# A minibinder against a Bacillota methylated DNA-protein cysteine methyltransferase

The binder covered a hydrophobic helical face of this Bacillota methylated DNA-protein cysteine methyltransferase, together with neighbouring loops bearing aromatic and charged side chains.

Target sequence: MLQNKKDMPKVQVITDKRSIEKYGGERMYFAPPVDYDRVMKAVPLGKVITTGQIRDAFAKANHADFTDPITAGIFVSIAAWASEQRNDDKTPYWRTLKADGELNPKYPGGVGKQKQKLEAEGHTIIQRGRSNVRYYVQNYQDSLYPL

Starting binder, 65 residues: SIEIIEIDLDPDGDPGRLVVRMITRRTGNRITIRIEVFLVDPDTGERRLIQIITFENGRWSLRYF

The two are predicted to dock like this:
Amino acid sequence: MLQNKKDMPKVQVITDKRSIEKYGGERMYFAPPVDYDRVMKAVPLGKVITTGQIRDAFAKANHADFTDPITAGIFVSIAAWASEQRNDDKTPYWRTLKADGELNPKYPGGVGKQKQKLEAEGHTIIQRGRSNVRYYVQNYQDSLYPL
Amino acid sequence: SIEIIEIDLDPDGDPGRLVVRMITRRTGNRITIRIEVFLVDPDTGERRLIQIITFENGRWSLRYF
């Protein structure tokens, strides 16, 4: 029988049936914020990644079925805001996108700042939607950085 | 000292509305963090706790409901 410990088991067996069906398995990886920050820092100018790419890389490397999407979103946001709180060792968080290349409105400065940063690095930002406009990196897949 | 922050997060796609309550406690050189994740019913505003994430003794842990 399994046991959960504070000693940081990075892979957990979940029982939530909706998550098991959605993600194709019961083995869920949990990564600390420093691991997300490390990946985000490695993305070079002119390239982008998605939070989904980070999750997939973590799951594969740790032999899990998936990485927890809720903690991924929280820890990516924490890394972004922590970078804004310091003067050095910056994390280029604007290069980390949501699914389908969508800009993240929860980053410091919102989509406006992220758009400005991405445009300065050669990306084209497009809008989609009518009443709830969302922003995307056009052809973001051509600029993906491999993880 | 104790700091409590609530933020809205959309961690992956558009999974509905999540409210995150982060409780940071500093005692000397020790920091503990408790992150409570709630799924919000869009009609009633009722919050259902779906995750607790903790940082204690230098380690992160996760409880999933």
């Amino acid at each position: 029988m399994l046991q959960n410990k504070k000693d940081m088991p990075k892979v957990q067996v979940i029982t939530d049936k909706r998550s098991i069906e959605k993600y194709g398995g019961e083995r869920m990886y949990f990564a600390p914020p420093v691991d997300y920050d490390r990946v985000m820092k490695a993305v070079p100018l002119g390239k982008v990644i998605t939070t989904g790419q980070i999750r997939d890389a973590f799951a594969k490397a740790n032999h899990a079925d998936f990485t927890d999407p809720i903690t991924a979103g929280i820890f990516v946001s924490i890394a972004a805001w922590a970078s804004e709180q310091r003067n050095d060792d910056k994390t280029p968080y604007w290069r980390t996108l949501k699914a389908d290349g969508e800009l993240n409105p929860k980053y410091p400065g919102g989509v406006g700042k992220q758009k400005q940063k991405l445009e300065a690095e050669g990306h084209t930002i497009i809008q989609r939607g009518r009443s709830n406009v969302r922003y995307y990196v056009q052809n973001y897949q051509d600029s993906l950085y491999p993880l | 000292s104790i700091e409590i922050i609530e933020i809205d997060l959309d961690p992956d796609g558009d999974p509905g509305r999540l409210v995150v309550r982060m409780i940071t406690r500093r005692t000397g050189n020790r920091i503990t963090i408790r992150i409570e994740v709630f799924l919000v019913d869009p009609d009633t505003g009722e919050r259902r706790l779906i995750q607790i994430i903790t940082f204690e003794n230098g380690r992160w842990s996760l409880r999933y409901f």

All structures and effects on binding came from computation, not measurement. The binder's strands initially laid Leu18, Val20, Ile35, Val37 and Ile53 against the target helix carrying Ile70, Thr71, Ile74 and Phe75. Each variant was compared with its parent, the best design up to that point. Below, residues belong to the binder unless assigned to the target.

(1) Arg48Phe and Trp60Val together greatly reduced predicted binding. Arg48, on strand 4, had made no lasting contact, whereas Trp60, on strand 5, had rested against target Met8, Phe30, Pro32, Pro33 and Phe75. Losing the broad indole was the likelier cause, but the mutations were not separated and the variant could not be placed reliably.

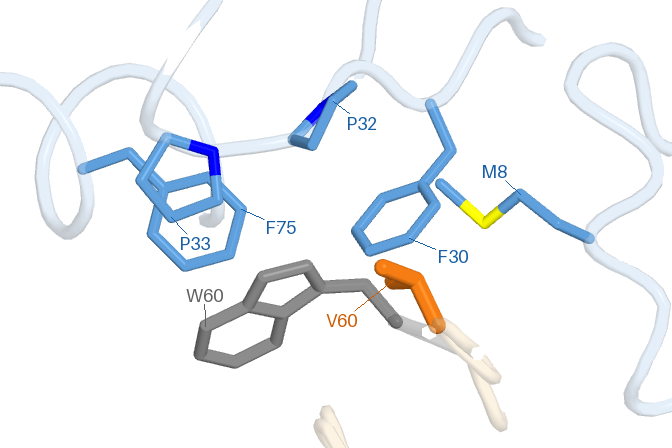
Trp60Val laid onto the parent's pose, with the old side chain gray, the new one orange, and target Met8, Phe30, Pro32, Pro33 and Phe75 blue. Throughout, dashed lines are the polar contacts of just the one model drawn; some don't hold up in repeat predictions, and the text doesn't count them.

(2) Asp14Leu left predicted affinity essentially unchanged. This loop position, previously without a steady partner, now touched target Pro69 and Ile70, and the Gly13 backbone hydrogen-bonded to target Lys22. The added contacts brought no evident benefit, and the parent was kept.

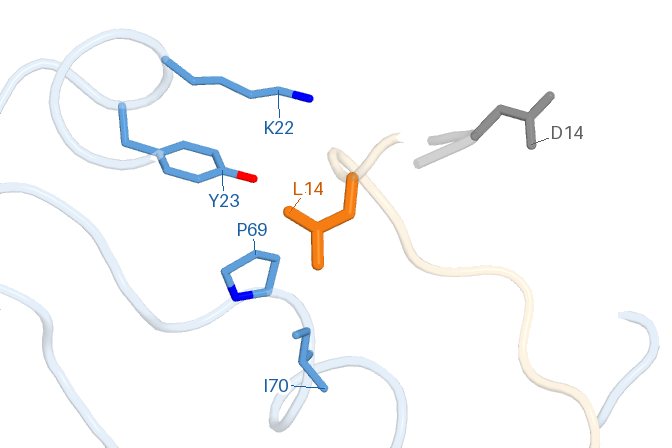
Asp14Leu near target Lys22, Pro69 and Ile70, with the parent laid onto the variant's pose.

(3) With Ile35Tyr, on strand 3, the modelled interaction was about as strong as before. The ring kept target Ile74 and reached Ile78, but the binder shifted, gaining contacts through Asp14 and Trp60 while Val20 left target Ile74. Gains and losses may have cancelled, and isoleucine stayed.

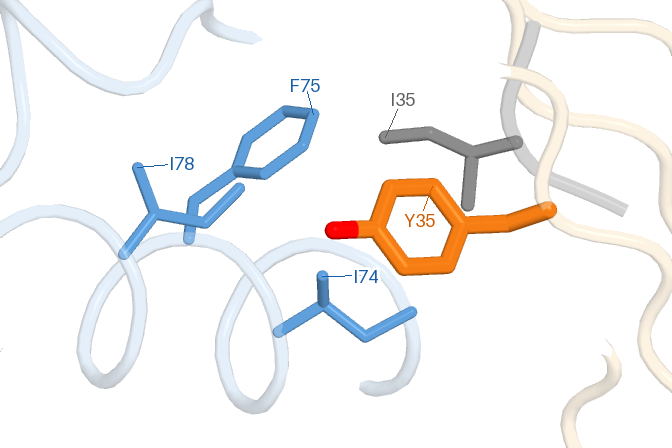
Ile35Tyr beside target Ile74, Phe75 and Ile78.

(4) Leu9Tyr improved predicted binding. On strand 1, leucine had only grazed target Lys106; tyrosine lay against target Ile70, Gly73 and Ile74 and hydrogen-bonded to their backbone. Glycine leaves a helix's main chain accessible, which probably suited a flat ring with a hydroxyl tip. This variant became the parent.

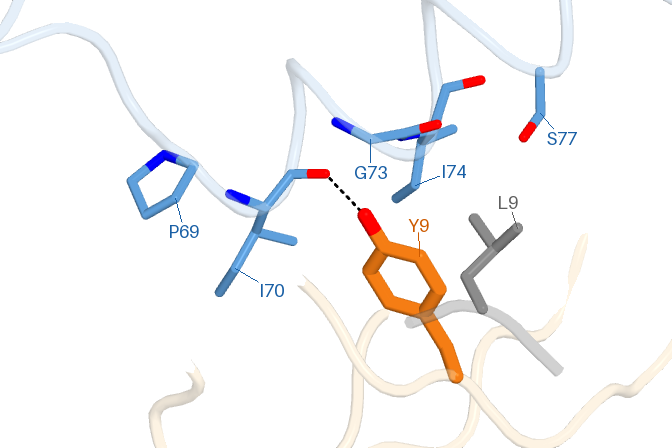
Leu9Tyr with target Ile70, Gly73 and Ile74.

(5) Ile7Tyr, on the same strand, raised predicted affinity and was carried forward. Isoleucine had lacked a consistent partner, but tyrosine reached target Lys106, plausibly because an aromatic face pairs well with lysine's long, positively tipped chain.

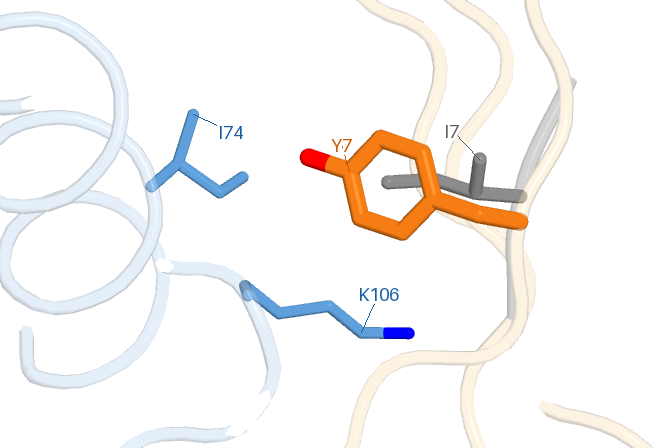
Ile7Tyr with target Ile74 and Lys106.

(6) Gln51Trp made the modelled interaction much weaker. On strand 4, glutamine had hydrogen-bonded to target Asp68 while touching Ile70. Tryptophan contacted target Phe30, Asp68, Ile70 and Thr71, but the hydrogen bond vanished and Trp60 lost target Phe30. Wider coverage apparently could not replace a polar match.

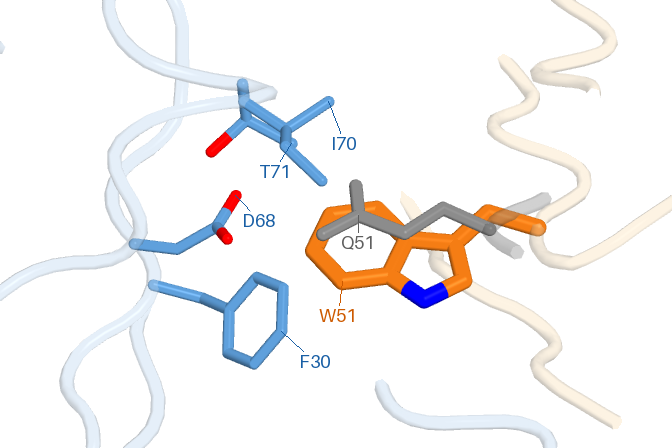
Gln51Trp among target Phe30, Asp68, Ile70 and Thr71.

(7) After Tyr64Arg, on strand 5, predicted binding was unchanged. Arginine preserved the contact with target Ile14 and the hydrogen bond to Ser19, adding target Met28 and a salt bridge to Asp16. The cost of desolvating the charges may have offset their attraction. The parent retained tyrosine.

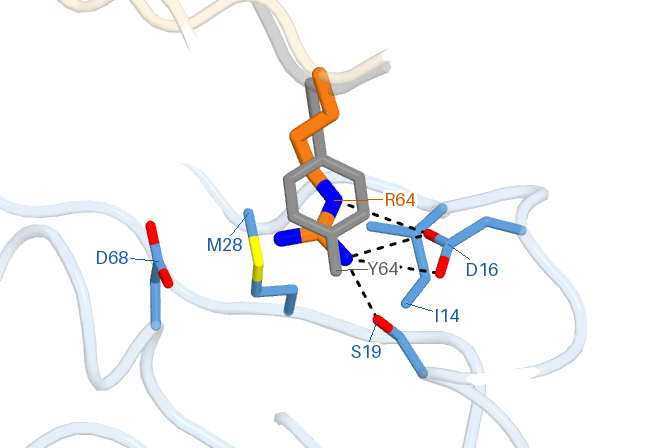
Tyr64Arg with target Ile14, Asp16, Ser19 and Met28.

(8) Asp12Gln lowered predicted affinity. The loop aspartate had nestled against target Lys98 and Ala99, hydrogen-bonding to the latter's backbone. Glutamine merely touched that alanine, and hydrogen bonds from Tyr9 to target Ile74 and from the Asp10 backbone to target Lys98 disappeared. The short carboxylate probably held the loop in register.

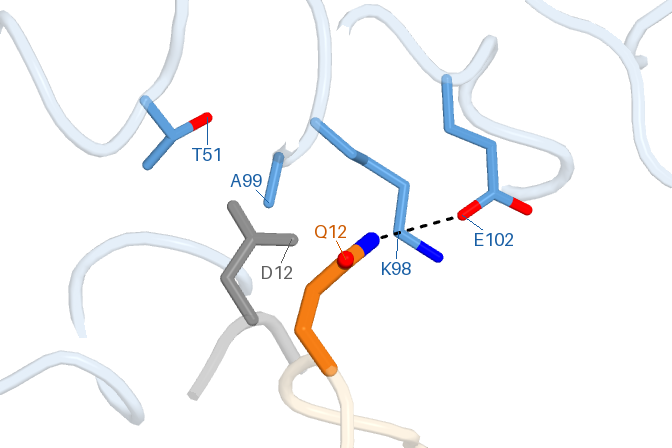
Asp12Gln near target Lys98 and Ala99.

(9) Leu39Glu had no appreciable effect on predicted binding and was not kept. This strand 3 position, formerly without a stable contact, formed a salt bridge with target Arg18, perhaps too exposed to water to contribute much.

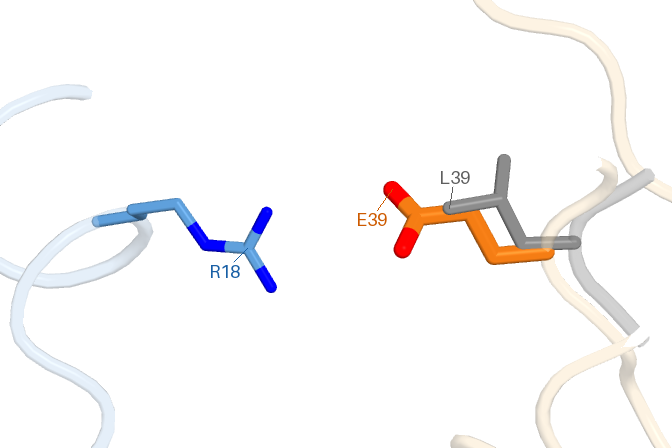
Leu39Glu and target Arg18.

(10) Arg30Ser, also on strand 3, left the modelled interface no better or worse. Neither side chain engaged the target persistently, and arginine remained.

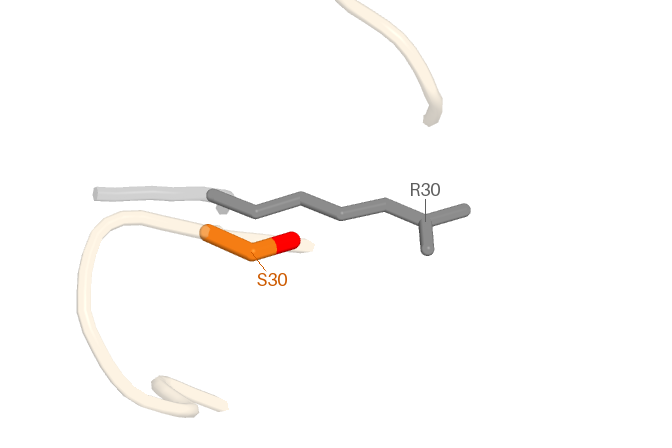
Arg30Ser, with no target residue near enough to draw.

(11) When Val20Met was combined with Ile53Phe, the modelled interface deteriorated sharply. Methionine on strand 2 made fuller contact with target Ile74, and phenylalanine on strand 4 added target Met8 and Phe30 to Thr71 and Phe75. Despite new polar contacts elsewhere, Trp60 lost target Phe30. Crowding was a possible cause, though neither mutation could be blamed alone.

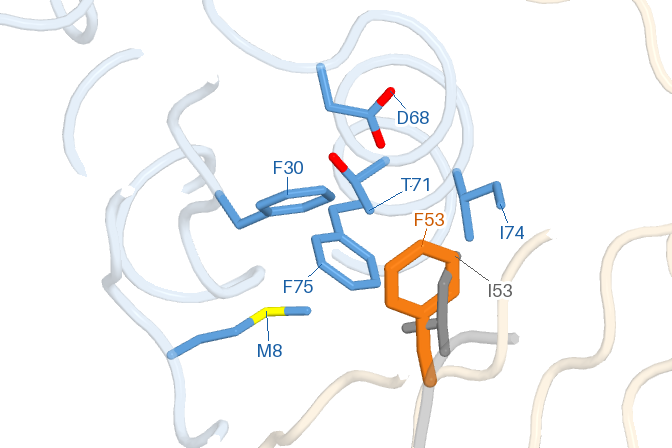
Ile53Phe among target Met8, Phe30, Thr71 and Phe75.

(12) Asp12Ala was expected to reduce affinity. Alanine gave up the contacts with target Lys98 and Ala99, and Tyr9 and Asp10 again lost hydrogen bonds. That both a longer and a shorter neutral residue fared poorly suggested a specific need for aspartate.

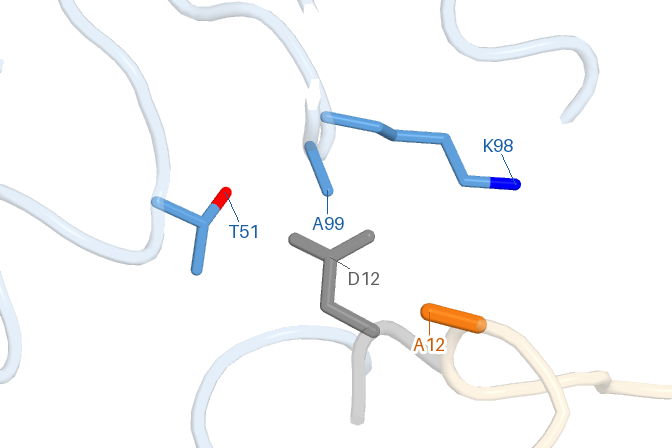
Asp12Ala near target Thr51, Lys98 and Ala99.

(13) With Ile50Leu and Gln51Phe, both on strand 4, predicted affinity fell steeply. Position 50 only brushed target Ile70 either way. Phe51 touched target Phe30 and Ile70 but could not hydrogen-bond to Asp68; the binder shifted, and Trp60 parted from target Phe30. The resemblance to Gln51Trp pointed to position 51, without isolating it.

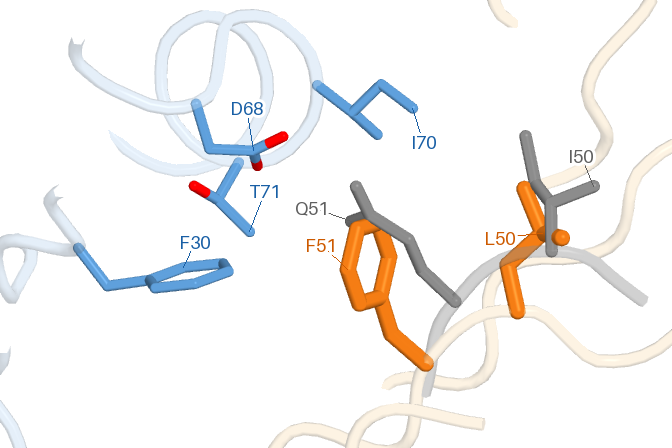
Gln51Phe and Ile50Leu with target Phe30, Asp68 and Ile70.

(14) Leu62Phe, on strand 5, made little difference to predicted binding. The ring kept target Phe30 and exchanged Thr71 for Lys6 and Met8, with a new backbone hydrogen bond to that lysine. Gln51 lost target Ile70 and Trp60 lost target Phe30, so the latter loss was not always costly. Leucine was retained.

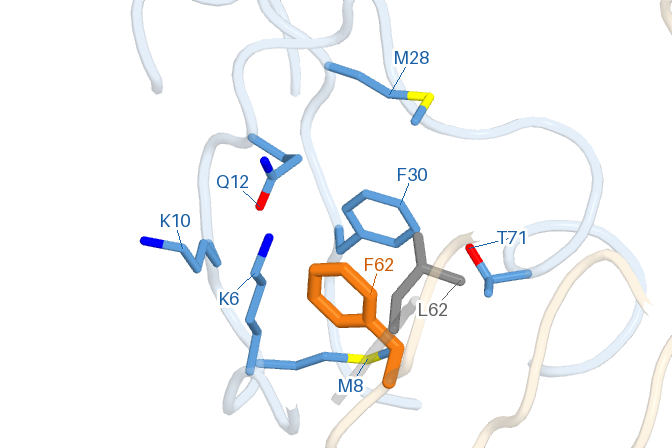
Leu62Phe with target Lys6, Met8, Phe30 and Thr71.

(15) Gln51Thr weakened the modelled interaction. Threonine lost the hydrogen bond to target Asp68 and scarcely reached Ile70, while Asp10, Asp12 and Leu18 also shed contacts. Small and large replacements had all broken that bond, implying that glutamine's reach and amide both mattered.

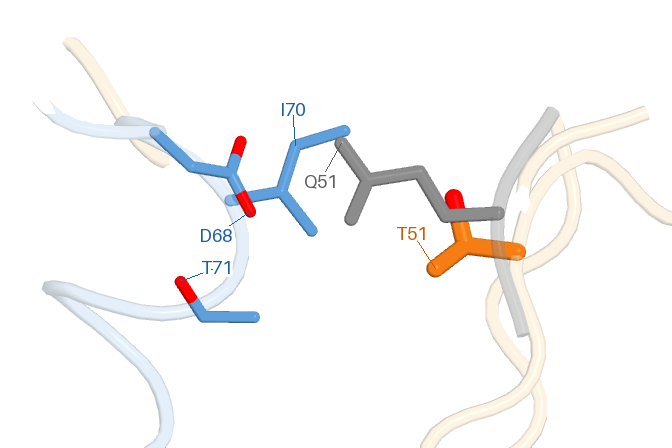
Gln51Thr beside target Asp68, Ile70 and Thr71.

(16) Arg59Ile left predicted affinity level, and the parent stood. On strand 5, a salt bridge with target Asp7 became a simple contact with the same residue, suggesting that the charge pair had contributed little.

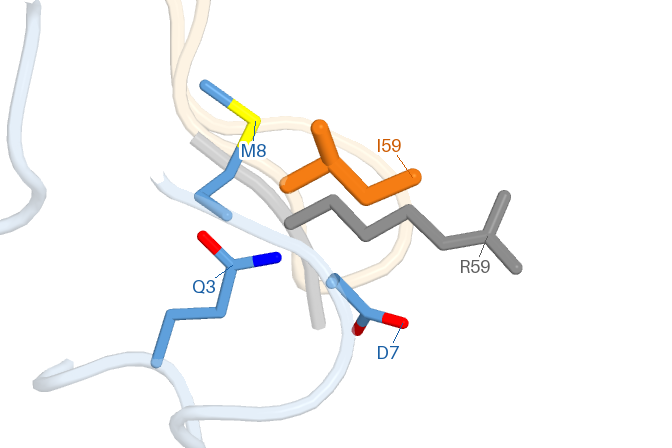
Arg59Ile near target Gln3, Asp7 and Met8.

(17) Leu18His and Tyr64Arg together improved the modelled interface, and both entered the parent. On strand 2, histidine made only glancing contact with target Ile70, where leucine had packed. Asp14 now touched that residue and formed a salt bridge with target Lys22, while Arg64 repeated its contacts from variant 7. Because Tyr64Arg alone had been neutral, the gain presumably required His18, by itself or in combination, perhaps by making room for the loop.

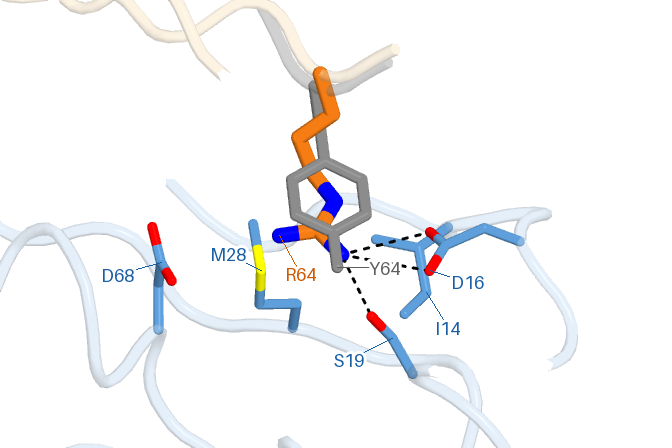
Tyr64Arg beside target Ile14, Asp16, Ser19 and Met28.

(18) Asp14Tyr produced no clear change in predicted binding. Tyrosine surrendered the salt bridge with target Lys22, kept Ile70, and gained target Tyr23, Pro69 and a hydrogen bond to Ser19. The exchange seemed even, and aspartate stayed.

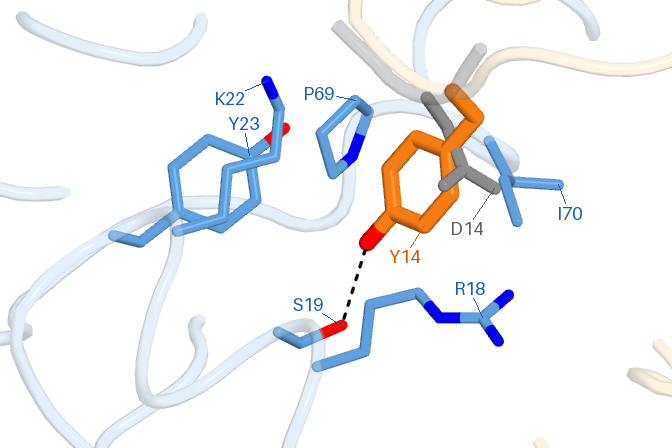
Asp14Tyr among target Ser19, Lys22, Tyr23, Pro69 and Ile70.

(19) Val37Tyr, on strand 3, greatly reduced predicted affinity. Both side chains met target Ile70, but with tyrosine, Asp10 and Asp12 lost contacts with target Lys98, and Asp14 left target Ile70. The larger ring may have levered the loop away, outweighing new contacts by Trp60 and Leu62.

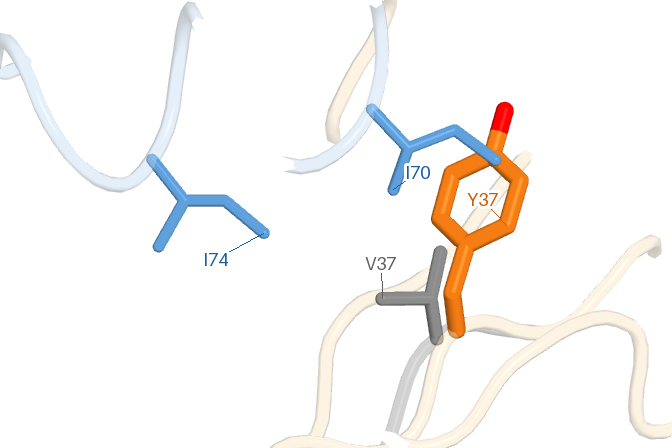
Val37Tyr with target Ile70 and Ile74.

Variant 17 was the best design. It carried Ile7Tyr, Leu9Tyr, Leu18His and Tyr64Arg, with a confidently modelled interface and predicted binding far stronger than at the start.

Final sequence: SIEIIEYDYDPDGDPGRHVVRMITRRTGNRITIRIEVFLVDPDTGERRLIQIITFENGRWSLRRF

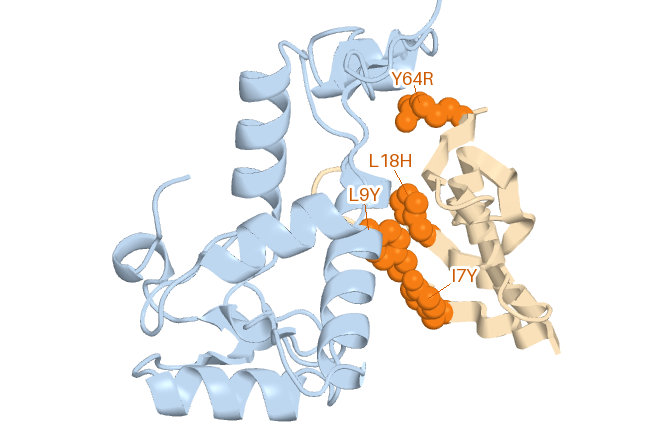
The final complex, with the target pale blue, the binder pale orange and side chains differing from the start as orange spheres.

The predictions favored tyrosines on strand 1: Tyr9 against the helix backbone around target Gly73, and Tyr7 beside target Lys106. They also favored two polar anchors, Gln51 for target Asp68 and Asp12 for the target loop at Lys98 and Ala99. Compact hydrophobic residues suited the helical face at position 37 and, judging from a paired mutation, at 20 or 53. Paired mutations likewise supported the large ring of Trp60 near target Phe30 and Phe75, and His18 together with Arg64. The changes to avoid were replacing either anchor and adding bulk at the centre of the interface. Extra contacts or salt bridges at the rim, on their own, did little for predicted affinity.